Nanobody design against human KIAA0049 protein

The target is human KIAA0049 protein, with this sequence: GSSGSSGPHSMEPQVTLNVTFKNEIQSFLVSDPENTTWADIEAMVKVSFDLNTIQIKYLDEENEEVSINSQGEYEEALKMAVKQGNQLQMQVHEGSGPSSG

The starting nanobody, numbered sequentially like the target rather than by an antibody scheme: QVQLQESGGGLVQAGGSLRLSCAASGNVRGISLMGWYRQAPGKEREFVAGIGRSVTAYADSVKGRFTISRDNAKNTVYLQMNSLKPEDTAVYYCAARDELLFSFYWGQGTQVTVSS

All structures and outcomes here are computed predictions, not measurements.

Round 1. What does A59L do to the parent, the best nanobody so far? A59, in CDR2, only grazes target I25 and Q26.

Result: The calculation is indifferent, and the parent stays. Leucine reaches target E24, but this peripheral contact seems to add little.

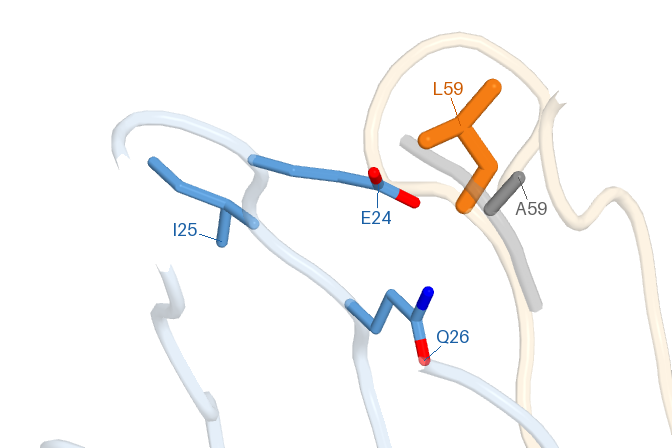
A59L near target E24, I25 and Q26, with the old side chain gray, the new one orange and target residues blue. The close-ups each come from a single predicted structure, whose polar contacts are dashed; some don't hold up in repeat predictions, and the text doesn't count them.

Round 2. How does G50S/V55A/F104Y fare? In CDR2, G50 brushes target M44 and V55 nestles against target F28, I41 and M44. F104, in CDR3, rests on target V47.

Result: It ranks worse. Y104 hydrogen-bonds to the target's V47 backbone and S50 makes only faint contact. A55 touches target V30 and M44 but loses F28 and I41, while binder A57 loses M44. An underfilled hydrophobic patch is a plausible cause, though no mutation is isolated.

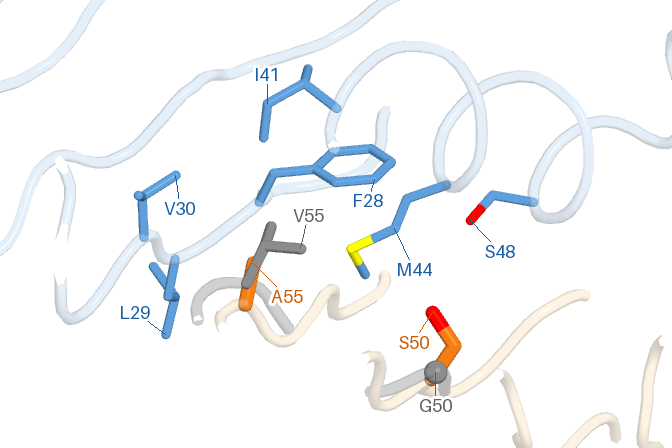
V55A and G50S with target F28, V30, I41, M44 and S48.

Round 3. What follows from R53A/Y58E in CDR2? R53 skims target D40. Y58 forms a backbone hydrogen bond with target S27 and lays its ring on target L29.

Result: The pair is disfavored by the calculation. A53 has no lasting contact, and E58 keeps the backbone bond but leaves L29. Binder F47 gains target V47, while binder S54 loses its bond to target T36. Glutamate is probably a poor cover for leucine, though removing arginine near an acid could also matter.

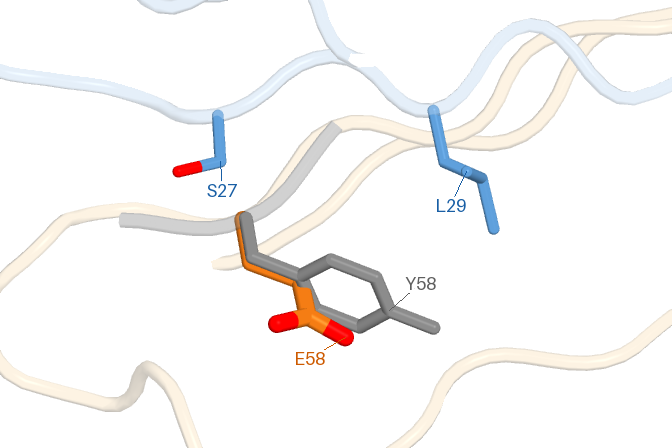
Y58E beside target S27 and L29.

Round 4. What happens with S54I? This CDR2 serine meets a target loop, bonding through its backbone to S31, touching D32 and hydrogen-bonding to T36.

Result: It ranks about level with the parent, which is retained. Isoleucine keeps the S31 bonds and lies against target D32, N35 and T36. The added contact may offset the lost T36 hydrogen bond.

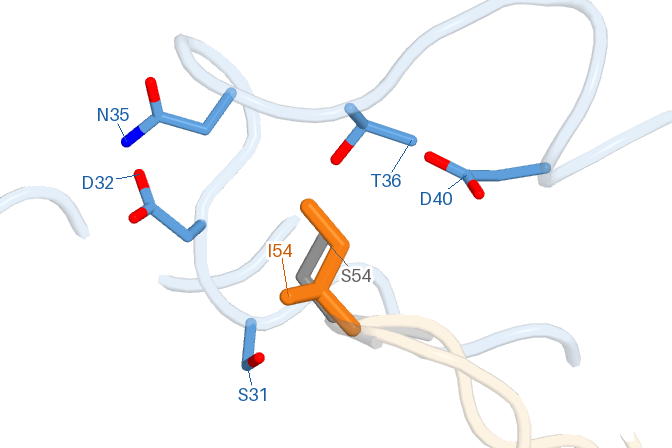
S54I with target S31, D32, N35 and T36.

Round 5. Where does T56F/Y58S rank? Both CDR2 residues pair with a target strand through their backbones, T56 with L29 and Y58 with S27, and the tyrosine also covers L29.

Result: The variant underperforms in silico. F56 keeps its backbone bond and adds nothing. S58 loses both target partners, merely skimming Q26, and binder D60 loses its backbone bond to target I25. The strand pairing appears to fray, perhaps for want of the ring at 58.

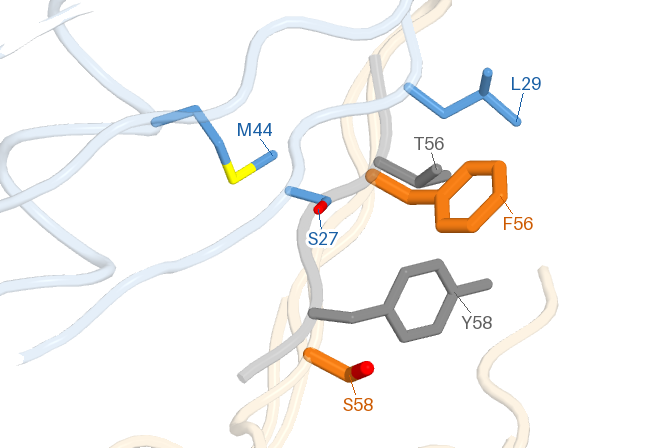
T56F and Y58S with target S27, L29 and M44.

Round 6. What do the charged residues of S54R/A59E bring? S54 engages target S31, D32 and T36, while A59 lies loosely by target I25 and Q26.

Result: This design ranks below the parent. R54 touches target D32 and N35, but the hydrogen bonds to S31 and T36 disappear. E59 remains marginal. Losing the loop bonds is the likelier cost, though the two mutations are not separated.

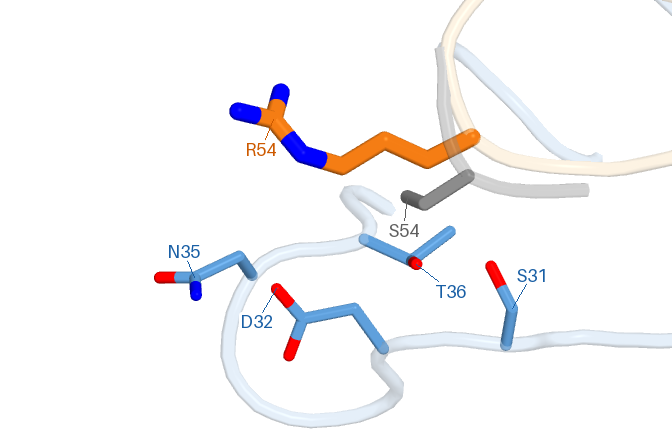
R at binder position 54 (S54R) with target S31, D32, N35 and T36.

Round 7. How is T56L/A57K received? T56 bonds to the backbone of target L29, and its CDR2 neighbor A57 fits against target F28 and M44.

Result: It is strongly disfavored, and no reliable binding arrangement is predicted. Side chains alternate sides along a strand, and 57 faces the hydrophobic patch, so a long, charged lysine there is the natural suspect.

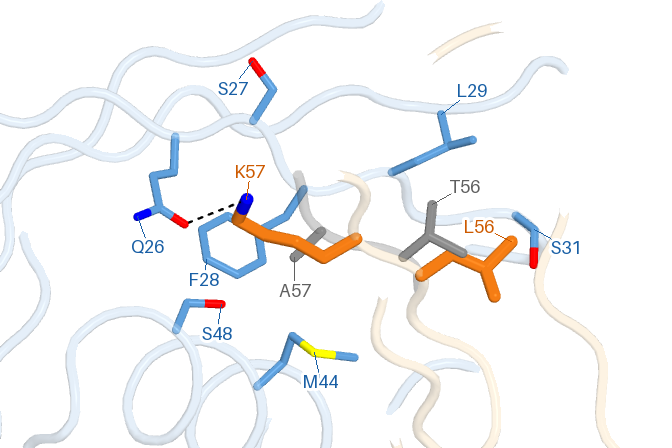
A57K and T56L with target S27, F28, L29 and M44.

Round 8. What is the effect of R53I alone? The arginine has only a glancing contact with target D40.

Result: The ranking is essentially unchanged, so R53 stays. Isoleucine also just brushes D40, suggesting that this parent gains little from the charge.

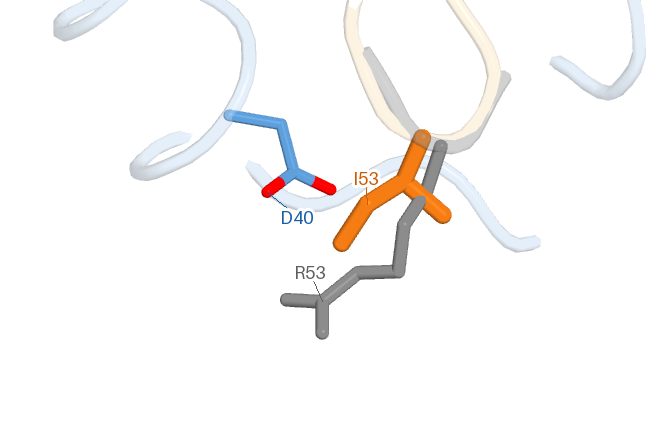
R53I beside target D40.

Round 9. What comes of T56L/Y58R/R97L? T56 and Y58 pair with the target strand, Y58 covers target L29, and R97 in CDR3 grazes target A43 and V47.

Result: The calculation ranks it worse. Both backbone bonds survive, L56 now touches L29 while R58 does not, and L97 stays marginal. Losing the aromatic ring may be the cost. Since T56L is compatible with a docked model here, A57K looks more responsible for round 7.

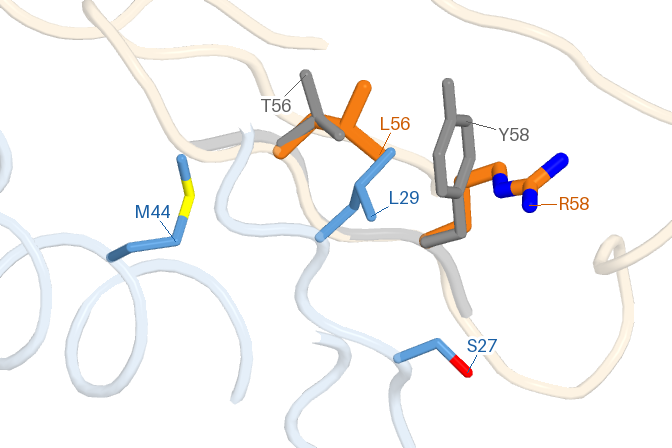
T56L and Y58R with target S27, L29 and M44.

Round 10. What does V55T change? The valine sits among target F28, from the strand, and I41 and M44, from the helix.

Result: It ranks far worse, and the complex can no longer be modelled with confidence. Threonine has nearly valine's shape but swaps a methyl for a hydroxyl, so the likely penalty is burying a polar group among nonpolar ones.

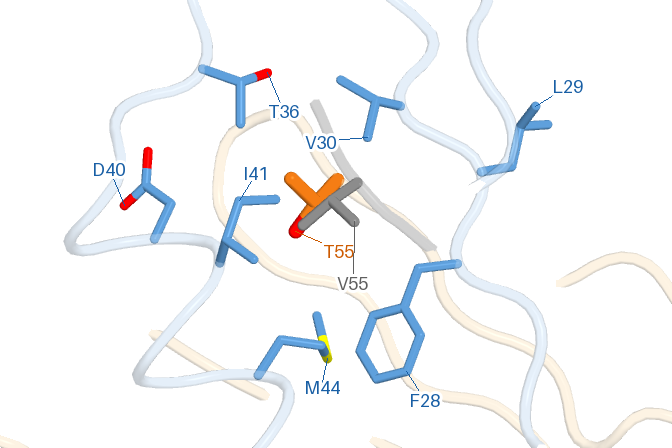
V55T among target F28, V30, T36, I41 and M44.

Round 11. How does S54A/A57L/Y58V compare with the parent? S54 bonds to the target loop at S31 and T36, A57 meets target F28 and M44, and Y58 engages target S27 and L29.

Result: It underperforms badly in silico and yields no dependable complex. Leucine may crowd the space that alanine fits, but the lost hydroxyl at 54 and ring at 58 could contribute too.

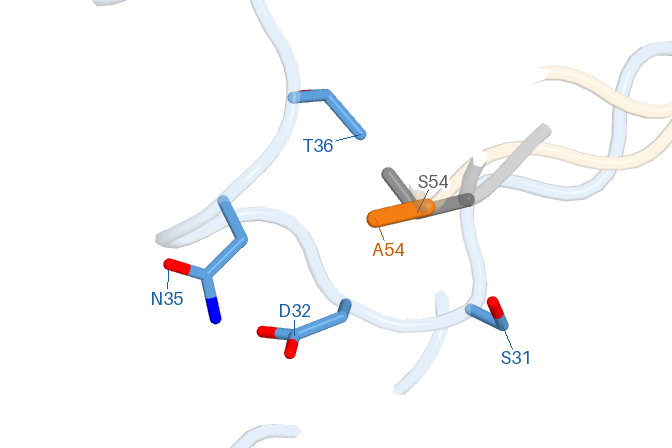
S54A with target S31, D32, N35 and T36.

Round 12. What about S54Y/Y58H? The serine contacts target S31, D32 and T36, and the tyrosine target S27 and L29.

Result: The calculation has no clear preference, and the parent stands. Y54 keeps the S31 bonds and spreads over target D32, N35 and T36. H58 keeps the S27 bond but loses L29. Histidine's flat ring may be a passable substitute, or Y54 may compensate for it.

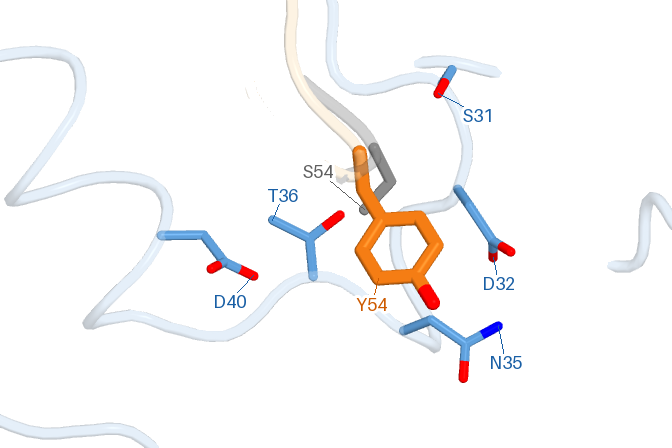
S54Y with target S31, D32, N35 and T36.

Round 13. What happens when G52L adds a side chain in CDR2? The glycine hardly reaches target M44.

Result: It is favored by the calculation and becomes the parent. Leucine leans on D40 in the target helix, probably filling space that glycine left empty. This seems to outweigh binder L33 losing target A43 and binder V55 losing target F28.

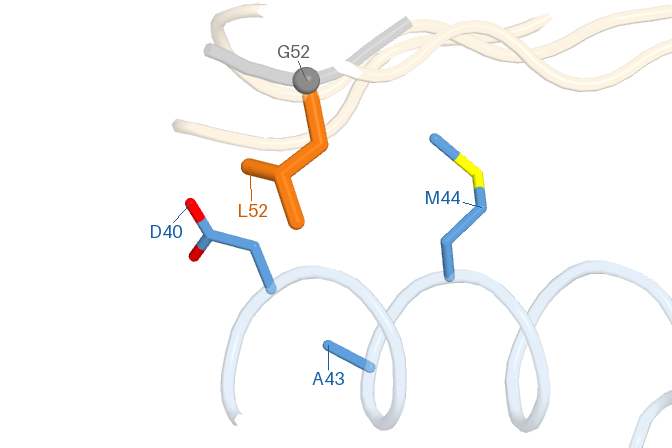
G52L with target D40, A43 and M44.

Round 14. How does I51F/V55I/R97W fare? In this parent, I51 of CDR2 brushes target M44, V55 rests against target I41, and R97 skims target V47.

Result: It outperforms the parent in silico, and all three mutations are carried forward. I55 contacts target F28, T36, D40, I41 and M44, W97 lies on V47, and F51 has no stable target partner. Binder F47 gains M44 and L52 gains A43 and M44, while A57 loses M44. Fuller hydrophobic filling at 55 would fit the earlier alanine and threonine results, but the credit cannot be divided.

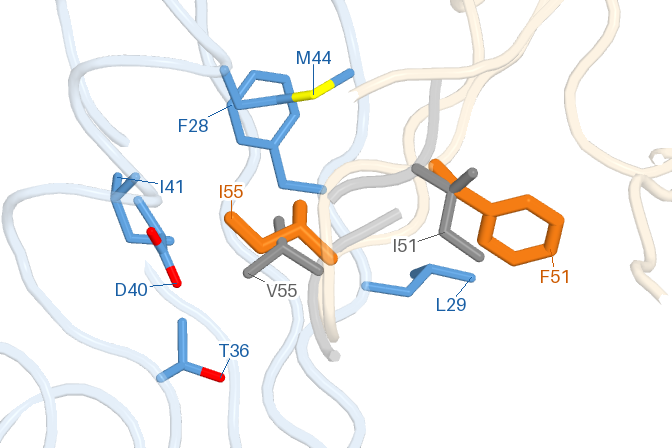
V55I and I51F with target F28, T36, D40, I41 and M44.

Round 15. What does L52G/A57P do? L52 lies along target D40, A43 and M44, and A57 touches target F28.

Result: The pair ranks far worse, with no trustworthy placement on the target. Reverting 52 gives up an earlier gain, but the starting design docked with glycine there. Proline is therefore the stronger suspect, since it lacks a backbone NH and can distort a paired strand.

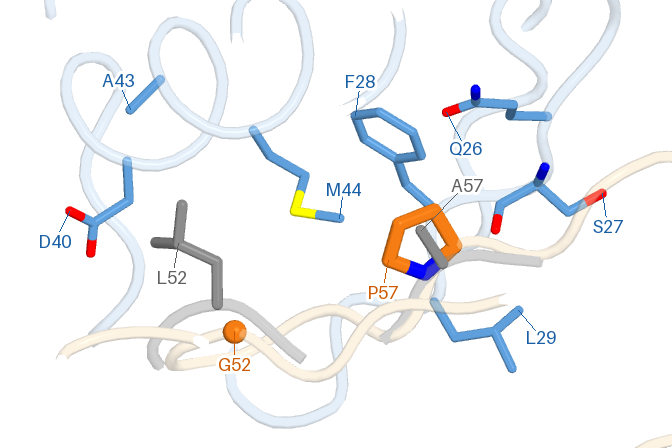
L52G and A57P, laid onto the parent's pose, with target F28, D40, A43 and M44.

Round 16. Where does G50M/L52Y land? G50 is barely within reach of target M44, while L52 covers target D40, A43 and M44.

Result: It is disfavored relative to the parent. M50 reaches target M44 and V47, Y52 hydrogen-bonds to D40 and touches M44, and binder S54 regains a backbone bond to target S31. Position 52 loses A43, and binder F47 loses M44. Crowding is possible, but the contacts do not clearly explain the decline.

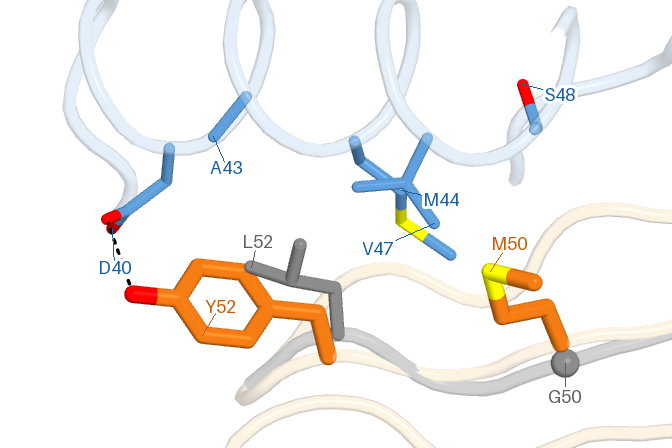
L52Y and G50M with target D40, A43, M44 and V47.

Round 17. What follows from L33I/S54T? L33, in CDR1, sits on target M44 and V47. In this parent, S54 only skirts target L29 through D32 and T36.

Result: The design ranks better and becomes the parent, with both mutations. I33 keeps leucine's partners, while T54 restores the hydrogen bonds to target S31 and T36 and the contact with D32. Binder A57 regains M44, though L52, R53 and W97 lose packing against target A43, D40 and V47, respectively. Threonine's branched side chain may steady the loop contact, but I33 could share the credit.

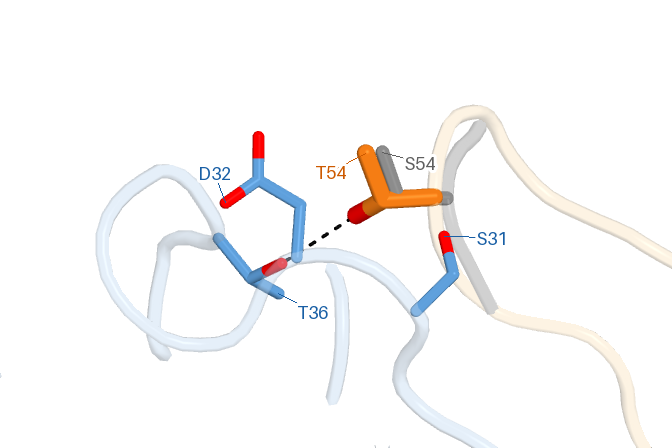
S54T with target S31, D32 and T36.

Round 18. What does Y58R do by itself? The tyrosine still bonds to the backbone of target S27 and covers target L29.

Result: It underperforms the parent in silico. The backbone bond remains, but the L29 contact goes, as does the hydrogen bond from binder K63 to S27. This single mutation suggests that the tyrosine side chain matters beyond the strand pairing.

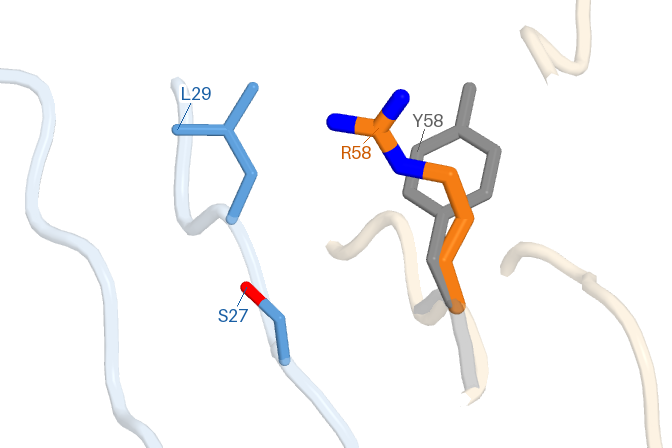
Y58R beside target S27 and L29.

Round 19. How does T56D/A57V/Y58R rank? T56 pairs with target L29, A57 fits against target F28 and M44, and Y58 engages target S27 and L29.

Result: The calculation disfavors it. The backbone bonds persist and V57 adds target Q26, but R58 again misses L29, and binder I55 loses M44. Y58R was already unfavorable alone, so the effects of the other two mutations remain uncertain.

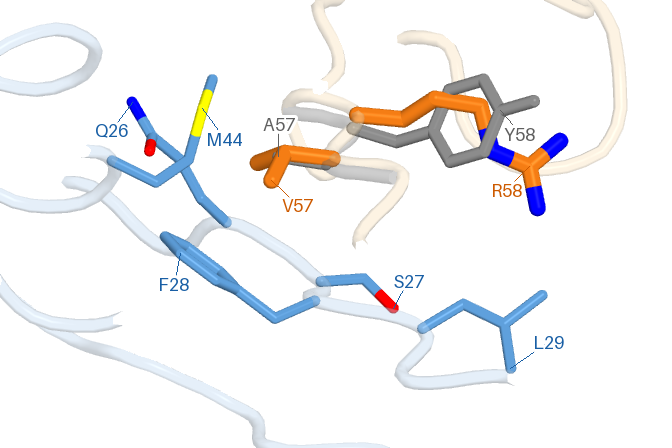
A57V and Y58R with target Q26, S27, F28, L29 and M44.

The best design is the round 17 parent, carrying L33I/I51F/G52L/S54T/V55I/R97W. It ranks far better than the start, with a confidently predicted interface. Its sequence is: QVQLQESGGGLVQAGGSLRLSCAASGNVRGISIMGWYRQAPGKEREFVAGFLRTITAYADSVKGRFTISRDNAKNTVYLQMNSLKPEDTAVYYCAAWDELLFSFYWGQGTQVTVSS

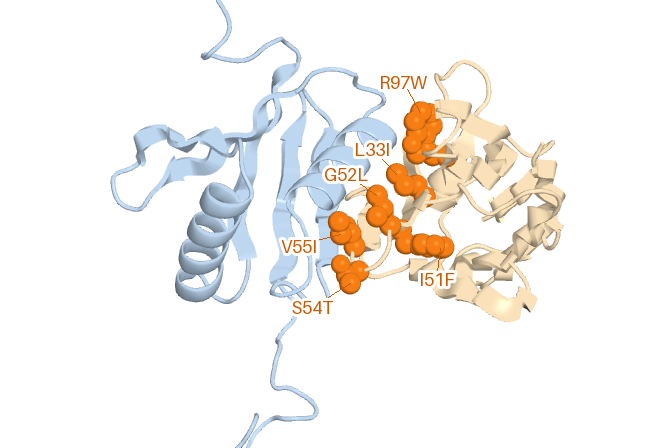
The final complex, with the target pale blue, the binder pale orange and side chains that differ from the start as orange spheres.

What does this target want from a binder? The predictions favor backbone pairing along its exposed strand and loop, with binder 54, 56, 58 and 60 bonding to target S31, L29, S27 and I25. Alongside, they favor nonpolar cover for target F28, I41, M44 and V47. Isoleucine at binder 55 fills the center, with leucine at 52 on the helix and a small alanine at 57. Tyrosine at 58 covers target L29, and threonine at 54 bonds to target T36, although isoleucine and tyrosine were tolerated at 54 earlier.

Binder I33, F47 and F104 complete the hydrophobic cover. Binder Y37 and K63 hydrogen-bond to the target's V47 backbone and S27, and R53 forms a salt bridge with target D40 in the final model.

The predictions argue most directly against threonine at 55 and arginine at 58. With less certainty, since the mutations came in combination, they also disfavor shrinking 55, other nonaromatic residues at 58, enlarging 50, and anything bulky, charged or proline at 57.